The starting design was a nanobody (VHH) directed at a minor tail protein, of which the sequence shown may be a single domain.

Target: MKFSGDYLYRARVVAYPEGSHHDVDYGGEIHTEPVPGWRPPGWRPEGNYIDIMNTDEFVWPVTNQVYASRTTAKKRADLLESFGATAVVERSSRIEWPEEAAS

Starting design: QVQLVESGGGSVQAGGSLRLSCAASGRTSSVKFMAWFRQAPGKERENVAVINLGTGKSYYAESVKGRFTISRDNAKNTVYLQMNSLKPEDTAVYYCAAMLDFFGGEITEAFADYWGQGTQVTVSS

Predicted complex (target, then binder):
């Protein structure tokens, strides 16, 4: 068995702020999506936000990234919480390298 | 997991031009922005330019406006920095960065999720 100290990490949202998301029906498939026009309390789209993001809507930090560093995943979780979400850092099972075939 | 590889750095006389490239590979579909940063000796790393990969809109630091142009080739997952009218103060290590998000304010290295290893640009007077 090969030694491995490697894990992957992600930020997972446990809960978004009340009223920030709603269910939308796509032909019988229900998706939970951000409510248009919703903003974190105290946040406003500044001029460079609109220029760079090409929208005045608040766009939540992405949550579909997997990181090699727990610290990077923690930054992501803290960012989500700074906008009112409850988030946790999750660790994968240990990454296992394929064993070489008996040679 | 996104890997960024810069190329095109080198030495040039003041007034000259260089073109940097940054090739992205891996799980690039969530990358919304790519940016160039630079770090001169004794200084903090600073944003030079950013491009929205979806729209092609760009933003530049005041010190490079009119001289540098960021562009993209989405088919190749590559961005470029065309640097014209180079000055000795442009001497720095230039870094490519990938950004997933932005929430307004000054663009700092804290917004970048992935970094290249950097390429040296040296401008002689």
């Amino acid at each position: 068995m090969k030694f491995s100290g490697d894990y992957l990490y992600r930020a997972r949202v446990v809960a978004y702020p009340e009223g920030s998301h709603h269910d939308v029906d796509y032909g019988g498939e229900i998706h939970t999506e951000p409510v248009p026009g919703w903003r974190p309390p105290g946040w406003r789209p500044e001029g460079n936000y609109i220029d760079i993001m090409n929208t005045d809507e608040f766009v939540w930090p992405v949550t579909n990234q997997v990181y090699a560093s727990r610290t990077t995943a923690k930054k992501r979780a803290d960012l989500l919480e700074s906008f009112g979400a409850t988030a946790v850092v999750e660790r994968s099972s240990r990454i296992e390298w394929p064993e070489e075939a008996a040679s | 997991q996104v890997q960024l590889v810069e190329s095109g750095g080198g030495s040039v006389q003041a007034g000259g031009s260089l073109r940097l490239s940054c090739a992205a590979s891996g799980r690039t579909s969530s990358v919304k922005f790519m940016a160039w940063f630079r770090q001169a000796p004794g200084k903090e790393r600073e944003n030079v330019a950013v491009i929205n990969l979806g729209t092609g809109k760009s933003y530049y630091a005041e010190s490079v406006k009119g001289r540098f142009t960021i562009s993209r080739d989405n088919a190749k997952n590559t961005v470029y920095l065309q640097m014209n009218s180079l000055k000795p103060e442009d001497t720095a290590v230039y870094y490519c960065a990938a950004m997933l998000d932005f929430f307004g304010g000054e663009i700092t290295e804290a917004f970048a999720d992935y970094w290249g290893q950097g390429t040296q640009v040296t401008v002689s007077s």

Residues are numbered sequentially along each chain, not by an antibody scheme. Every structure and binding outcome here was computed rather than measured.

The binder's CDR3 lay across the target's helices and loops, with F102 and F103 against largely hydrophobic surfaces and D101 and D113 forming salt bridges with target R76. From CDR1 and CDR2, binder F33, N52 and Y59 gathered around target I52, while S30 hydrogen-bonded to target N64 and Q65.

## Step 1: position 103

With F to V at position 103 in CDR3, the binder's predicted hold on the target loosened. F103 had rested against target F58, P61, L79 and F83, its backbone hydrogen-bonded to W43. Valine kept only L79 and F83, and binder S30 also lost its bond to target Q65. The short side chain probably could not span this site.

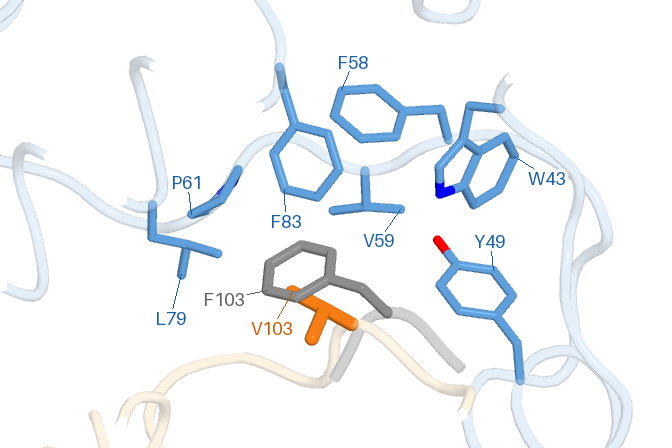
F to V at position 103 near target W43, F58, P61, L79 and F83, with the old side chain gray, the new one orange and target residues blue. Here and below, any dashes link polar atoms that lie close in one sampled model; the text counts only contacts that most of the models share.

## Step 2: position 103

Modelled binding after F to M at position 103 was reduced. Methionine reached target P61 and F83, but gave up F58, L79 and the backbone bond to W43. As with valine, hydrophobicity alone seemed a poor substitute for a broad, rigid ring.

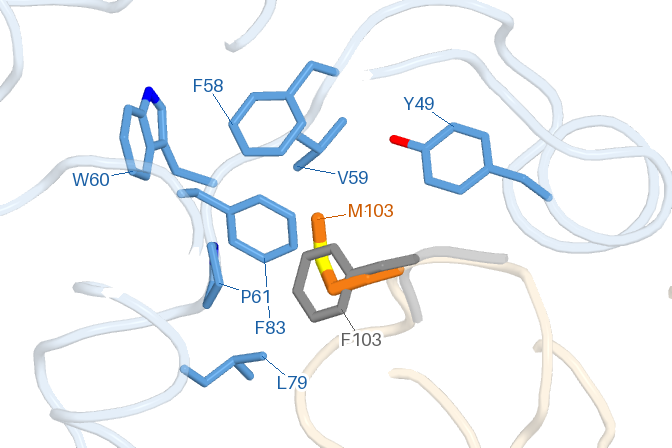
F to M at position 103, with target F58, P61, L79 and F83.

## Step 3: positions 102, 103 and 107

After F to G at position 102, F to Q at 103 and I to Y at 107, all in CDR3, the computed interface was far less stable. No reliable pose emerged. F102 had covered target N48, Y49, I52 and M53, whereas I107 only grazed I52. Removing both phenylalanine rings was a likely cause, though the mutations could not be separated.

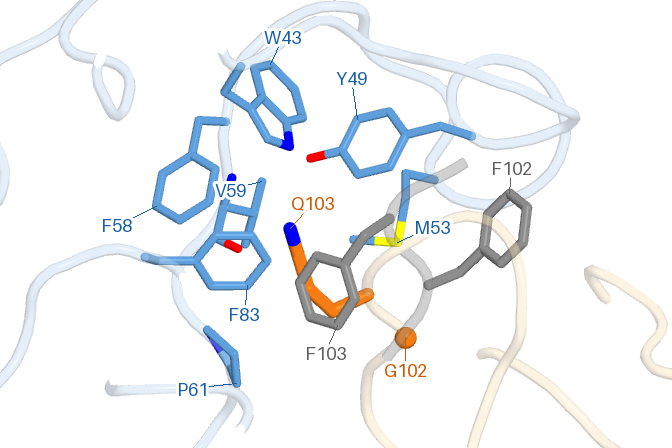
F to G at position 102 and F to Q at 103, with target W43, Y49, M53, F58, P61 and F83.

## Step 4: positions 102, 107 and 114

Once F to I at position 102, I to K at 107 and Y to F at 114 were made, the predicted interaction was undermined. I102 kept target I52 and M53 but lost N48 and Y49, and K107 merely brushed S82. F114 packed against Q65 and Y67 in place of tyrosine's hydrogen bond to Q65.

Binder F111 gained contact with target K75, R76 and L79, but F103 left F58 and G105 lost its backbone bond to N48. The losses around the CDR3 tip may have outweighed that gain.

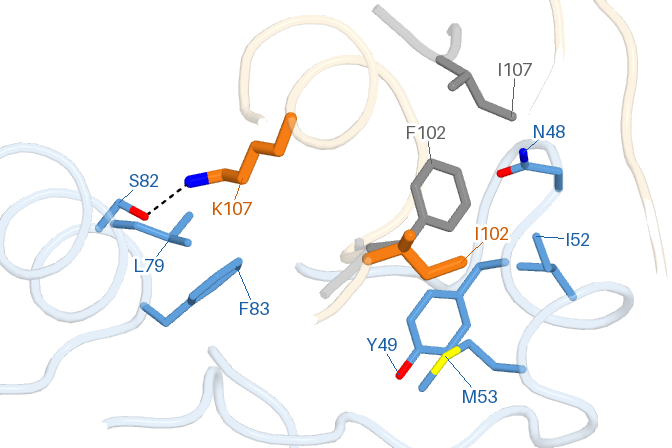
F to I at position 102 and I to K at 107, with target N48, Y49, I52, M53 and S82.

## Step 5: positions 100, 101 and 103

With L to I at position 100, D to G at 101 and F to Q at 103, the modelled hold loosened sharply, and the binder could not be placed with confidence. L100 had lain against target V62 and Q65. D101 had packed on P61, hydrogen-bonded to the V62 backbone and paired with R76. Losing that carboxylate along with the F103 ring probably removed too much anchoring.

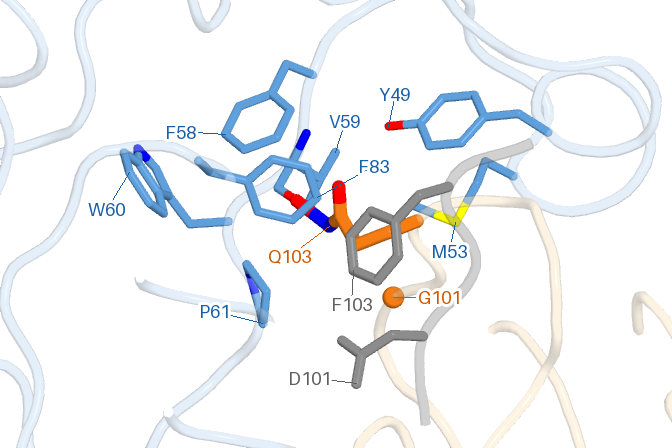
D to G at position 101 and F to Q at 103, with target Y49, F58, W60, P61 and F83.

## Step 6: position 100

Predicted binding after L to I at position 100 alone was improved, making this the best design so far. Isoleucine kept target Q65 and lost V62, so the contacts did not explain the gain. Its branching near the backbone may have steadied CDR3. The result also pointed to the other mutations as the trouble in step 5.

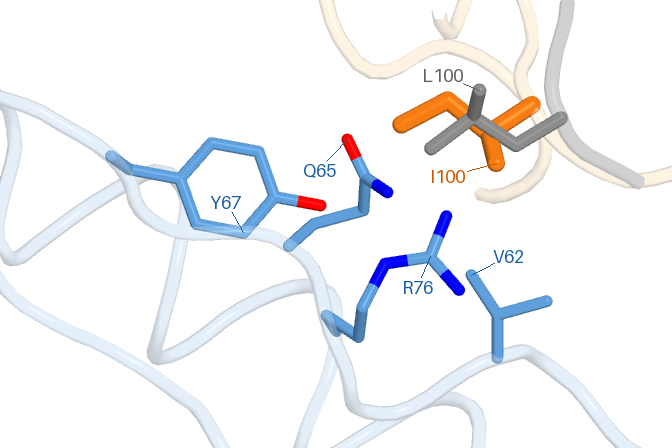
L to I at position 100, with target V62, Q65, Y67 and R76.

## Step 7: positions 30, 33 and 59

The modelled interface after S to G at position 30 and F to L at 33 in CDR1, with Y to H at 59 in CDR2, was less stable. G30 gave up serine's hydrogen bond to target Q65. L33 still met I52 and M53, while H59 kept I52 but lost N48.

Binder R27, T55 and M99 picked up contacts with target Q65, N54 and V62 respectively, but I100 left Q65 and D101 lost its bond to the V62 backbone. No single mutation could be blamed.

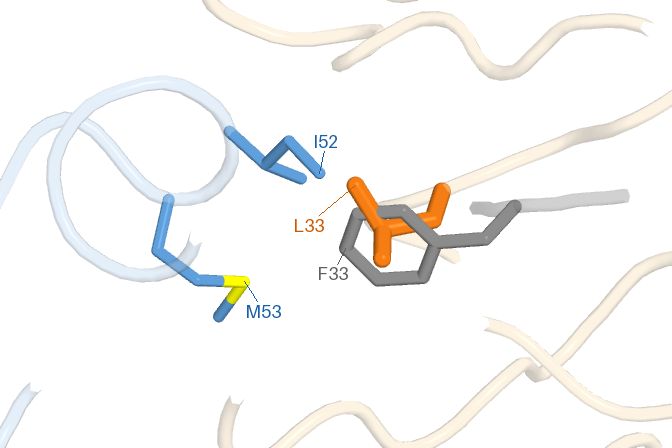
F to L at position 33, with target I52 and M53.

## Step 8: positions 57, 101 and 105

Once K to R at position 57 in CDR2, D to F at 101 and G to Y at 105 in CDR3 were made, the computed interaction was severely undermined. The pose became uncertain. K57 had only skimmed target D51 and I52. Phenylalanine could not reproduce D101's salt bridge with R76, and tyrosine may have crowded the spot where the G105 backbone had bonded to N48.

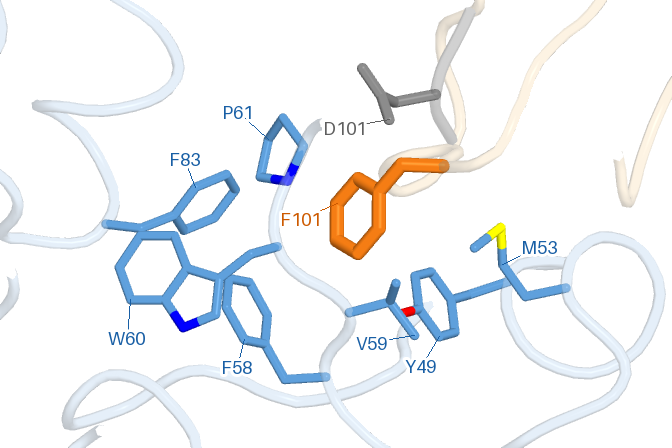
D to F at position 101, with target Y49, F58, W60, P61 and F83.

## Step 9: position 113

With D to S at position 113 in CDR3, the predicted hold loosened. In the best design so far, D113 packed against and hydrogen-bonded to target Y67, besides forming a salt bridge with R76. Serine, shorter and uncharged, made no lasting contact with the target.

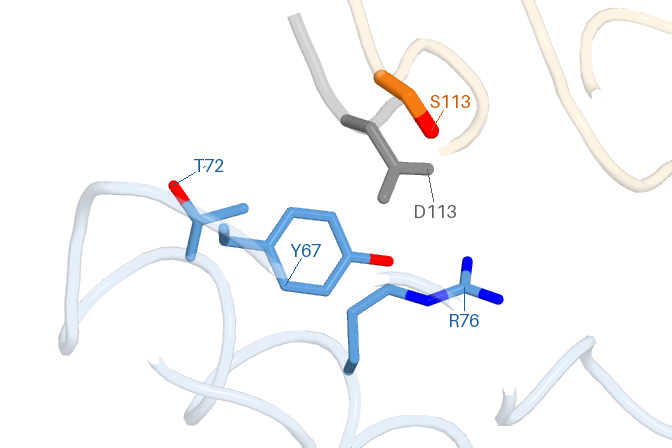
D to S at position 113, with target Y67, T72 and R76.

## Step 10: position 113

Modelled binding after D to R at position 113 was greatly reduced, with no dependable pose. Arginine would bring bulk and positive charge toward target R76. Reversing the charge cost more than removing it had, which suggested that this site favored an acid.

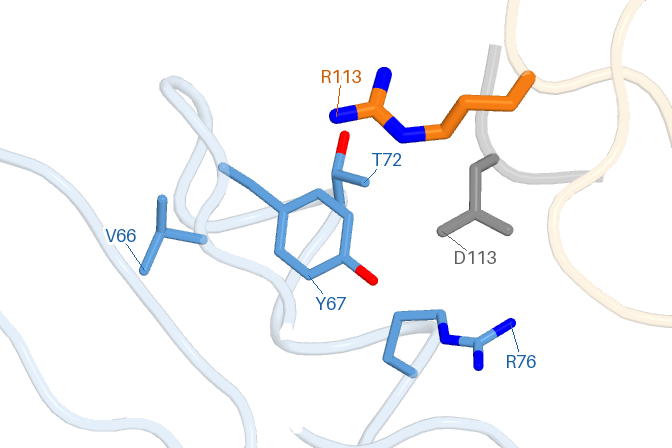
D to R at position 113, with target Y67, T72 and R76.

## Step 11: positions 33, 104 and 110

After F to H at position 33 in CDR1, with G to A at 104 and A to E at 110 in CDR3, the predicted interface was far less stable. The binder's placement was unresolved. F33 had covered target I52 and M53, while G104 lightly touched N48 and Y49, and A110 grazed L79. Added polarity beside hydrophobic residues, or lost glycine flexibility, could each have contributed.

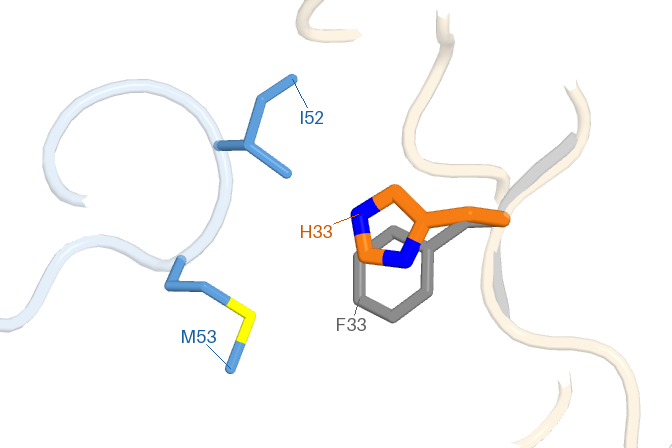
F to H at position 33 near target I52 and M53, with the variant laid onto the earlier design's pose.

## Step 12: position 114

Once Y to F at position 114 was made, the computed interaction was essentially preserved. Both rings packed against target Y67, so the hydroxyl appeared dispensable in this design. The best design so far kept its tyrosine.

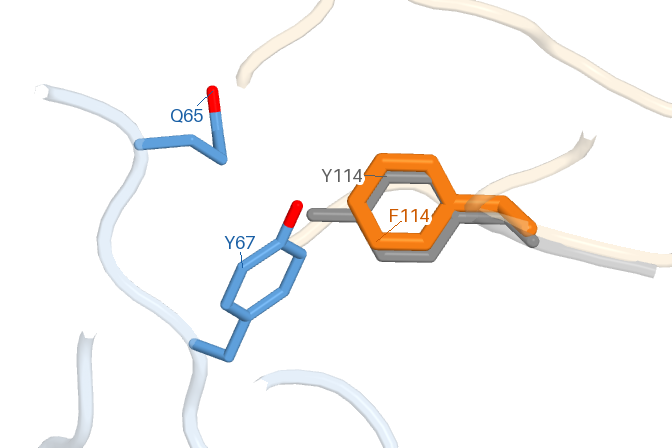
Y to F at position 114, with target Q65 and Y67.

## Step 13: positions 58, 59 and 100

With S to F at position 58, Y to N at 59 and I to T at 100, the modelled hold loosened. In CDR2, residue 58 still only grazed target I52, and N59 kept contact with N48 and I52. T100 met V62 instead of Q65. These modest shifts explained little, though the smaller, more polar residues at 59 and 100 may have buried less hydrophobic surface.

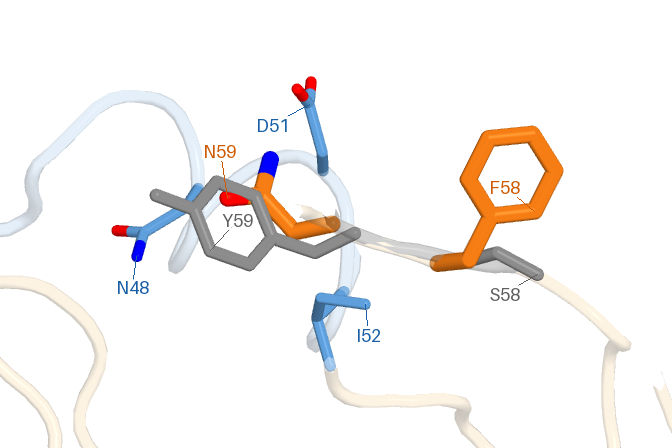
S to F at position 58 and Y to N at 59, with target N48, D51 and I52.

## Step 14: positions 58, 111 and 112

Predicted binding after S to T at position 58, F to Y at 111 and A to I at 112 was improved, and this became the best design so far. Neither CDR3 residue had made steady contact before. Now Y111 packed against target L79 and F83, and the I112 backbone hydrogen-bonded to K75. T58 only brushed D51 and I52, and I100 left Q65. Fuller coverage of the K75 to F83 helix was a plausible reason, but the credit belonged to the set.

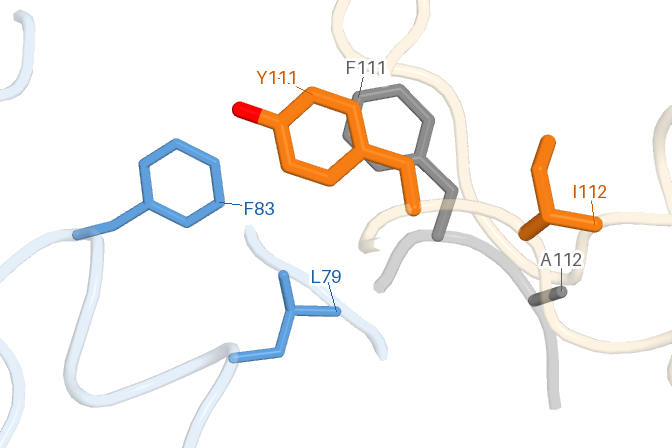
F to Y at position 111 and A to I at 112, with target L79 and F83.

## Step 15: positions 50, 57 and 110

The computed interface after V to A at position 50 and K to R at 57 in CDR2, with A to E at 110, was far less stable. V50 had packed against target I52, which alanine hardly reached. R57 kept lysine's contact with I52, added D51 and N54, and hydrogen-bonded to the D51 backbone. Residue 110 still only grazed K75. Binder I100 regained target Q65, while R27 lost M1. Thinner packing at I52 may have mattered more than arginine's additions.

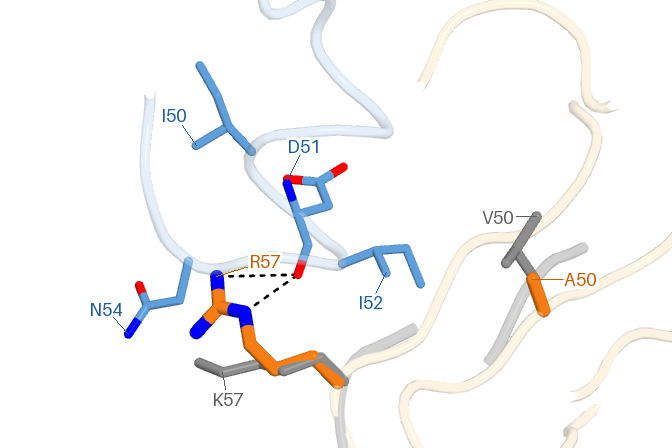
V to A at position 50 and K to R at 57, with target D51, I52 and N54.

## Step 16: positions 57, 107 and 110

Once K to R at position 57, I to L at 107 and A to E at 110 were made, the predicted interaction stayed about the same, and the mutations were not kept. R57 repeated its contacts from step 15, and L107 packed on target F83 where isoleucine had skimmed N48. E110 made no steady contact, R27 lost target M1 and I112 lost its bond to K75.

Gains and losses seemed to cancel. This made alanine at 50 the leading suspect in step 15, although L107 might have compensated here.

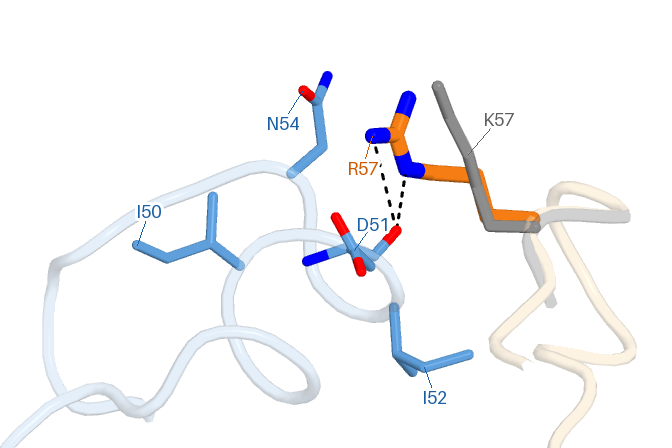
K to R at position 57, with target D51, I52 and N54.

## Step 17: position 59

With Y to R at position 59, the modelled hold loosened markedly. Tyrosine had lain against target N48 and I52, but arginine kept only N48. Binder K57 also left I52, and I112 lost its bond to K75. New contacts from S30 to target Q65, and from I100 to V62 and Q65, did not make up for this. A flexible, charged side chain was probably a poor cover for I52.

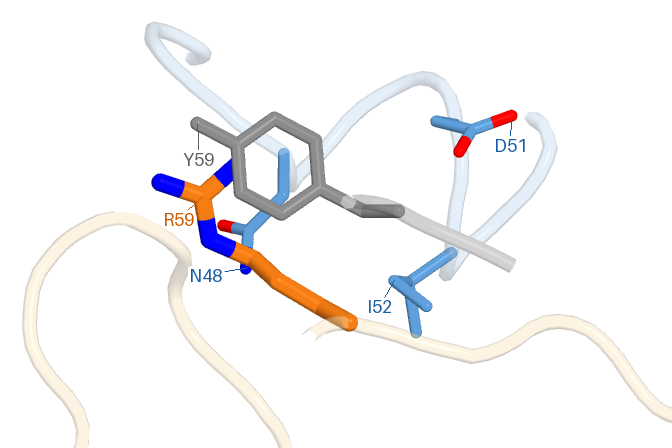
Y to R at position 59, with target N48, D51 and I52.

## What the target wanted

The best design overall came from step 14, carrying L to I at position 100, S to T at 58, F to Y at 111 and A to I at 112. Its interface was modelled with confidence, and it was predicted to bind better than the start.

Final design: QVQLVESGGGSVQAGGSLRLSCAASGRTSSVKFMAWFRQAPGKERENVAVINLGTGKTYYAESVKGRFTISRDNAKNTVYLQMNSLKPEDTAVYYCAAMIDFFGGEITEAYIDYWGQGTQVTVSS

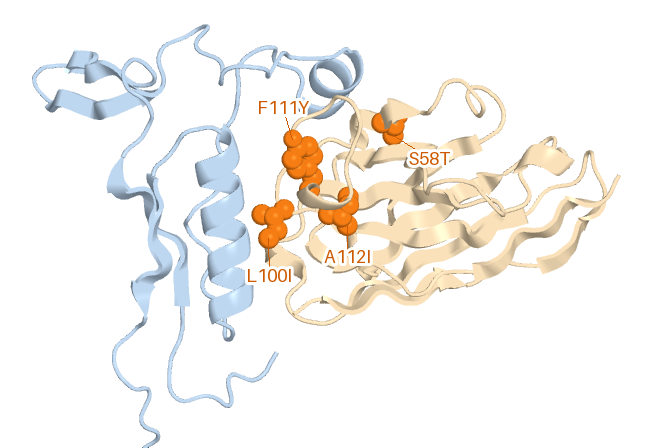
The whole final complex, with the target pale blue, the binder pale orange and side chains that differ from the start as orange spheres.

The predictions favored an aromatic CDR3 tip, with binder F103 among target F58, P61, L79 and F83, and F102 over Y49, I52 and M53. They favored acids facing target R76, at binder 113 and probably 101, and hydrophobic cover for target I52 from binder F33, V50 and Y59. Evidence was most direct at 103, 113 and 59, which were each mutated alone. Isoleucine was preferred to leucine at 100, and the set including Y111 and I112 extended contact along the target's K75 to F83 helix. Either phenylalanine or tyrosine served at 114.

The changes to avoid, on these predictions, were valine or methionine at 103, loss or reversal of the charge at 113, and arginine at 59. Shrinking the side chains around target I52 and replacing binder G104 or G105 also looked risky, though these were tried only in combination.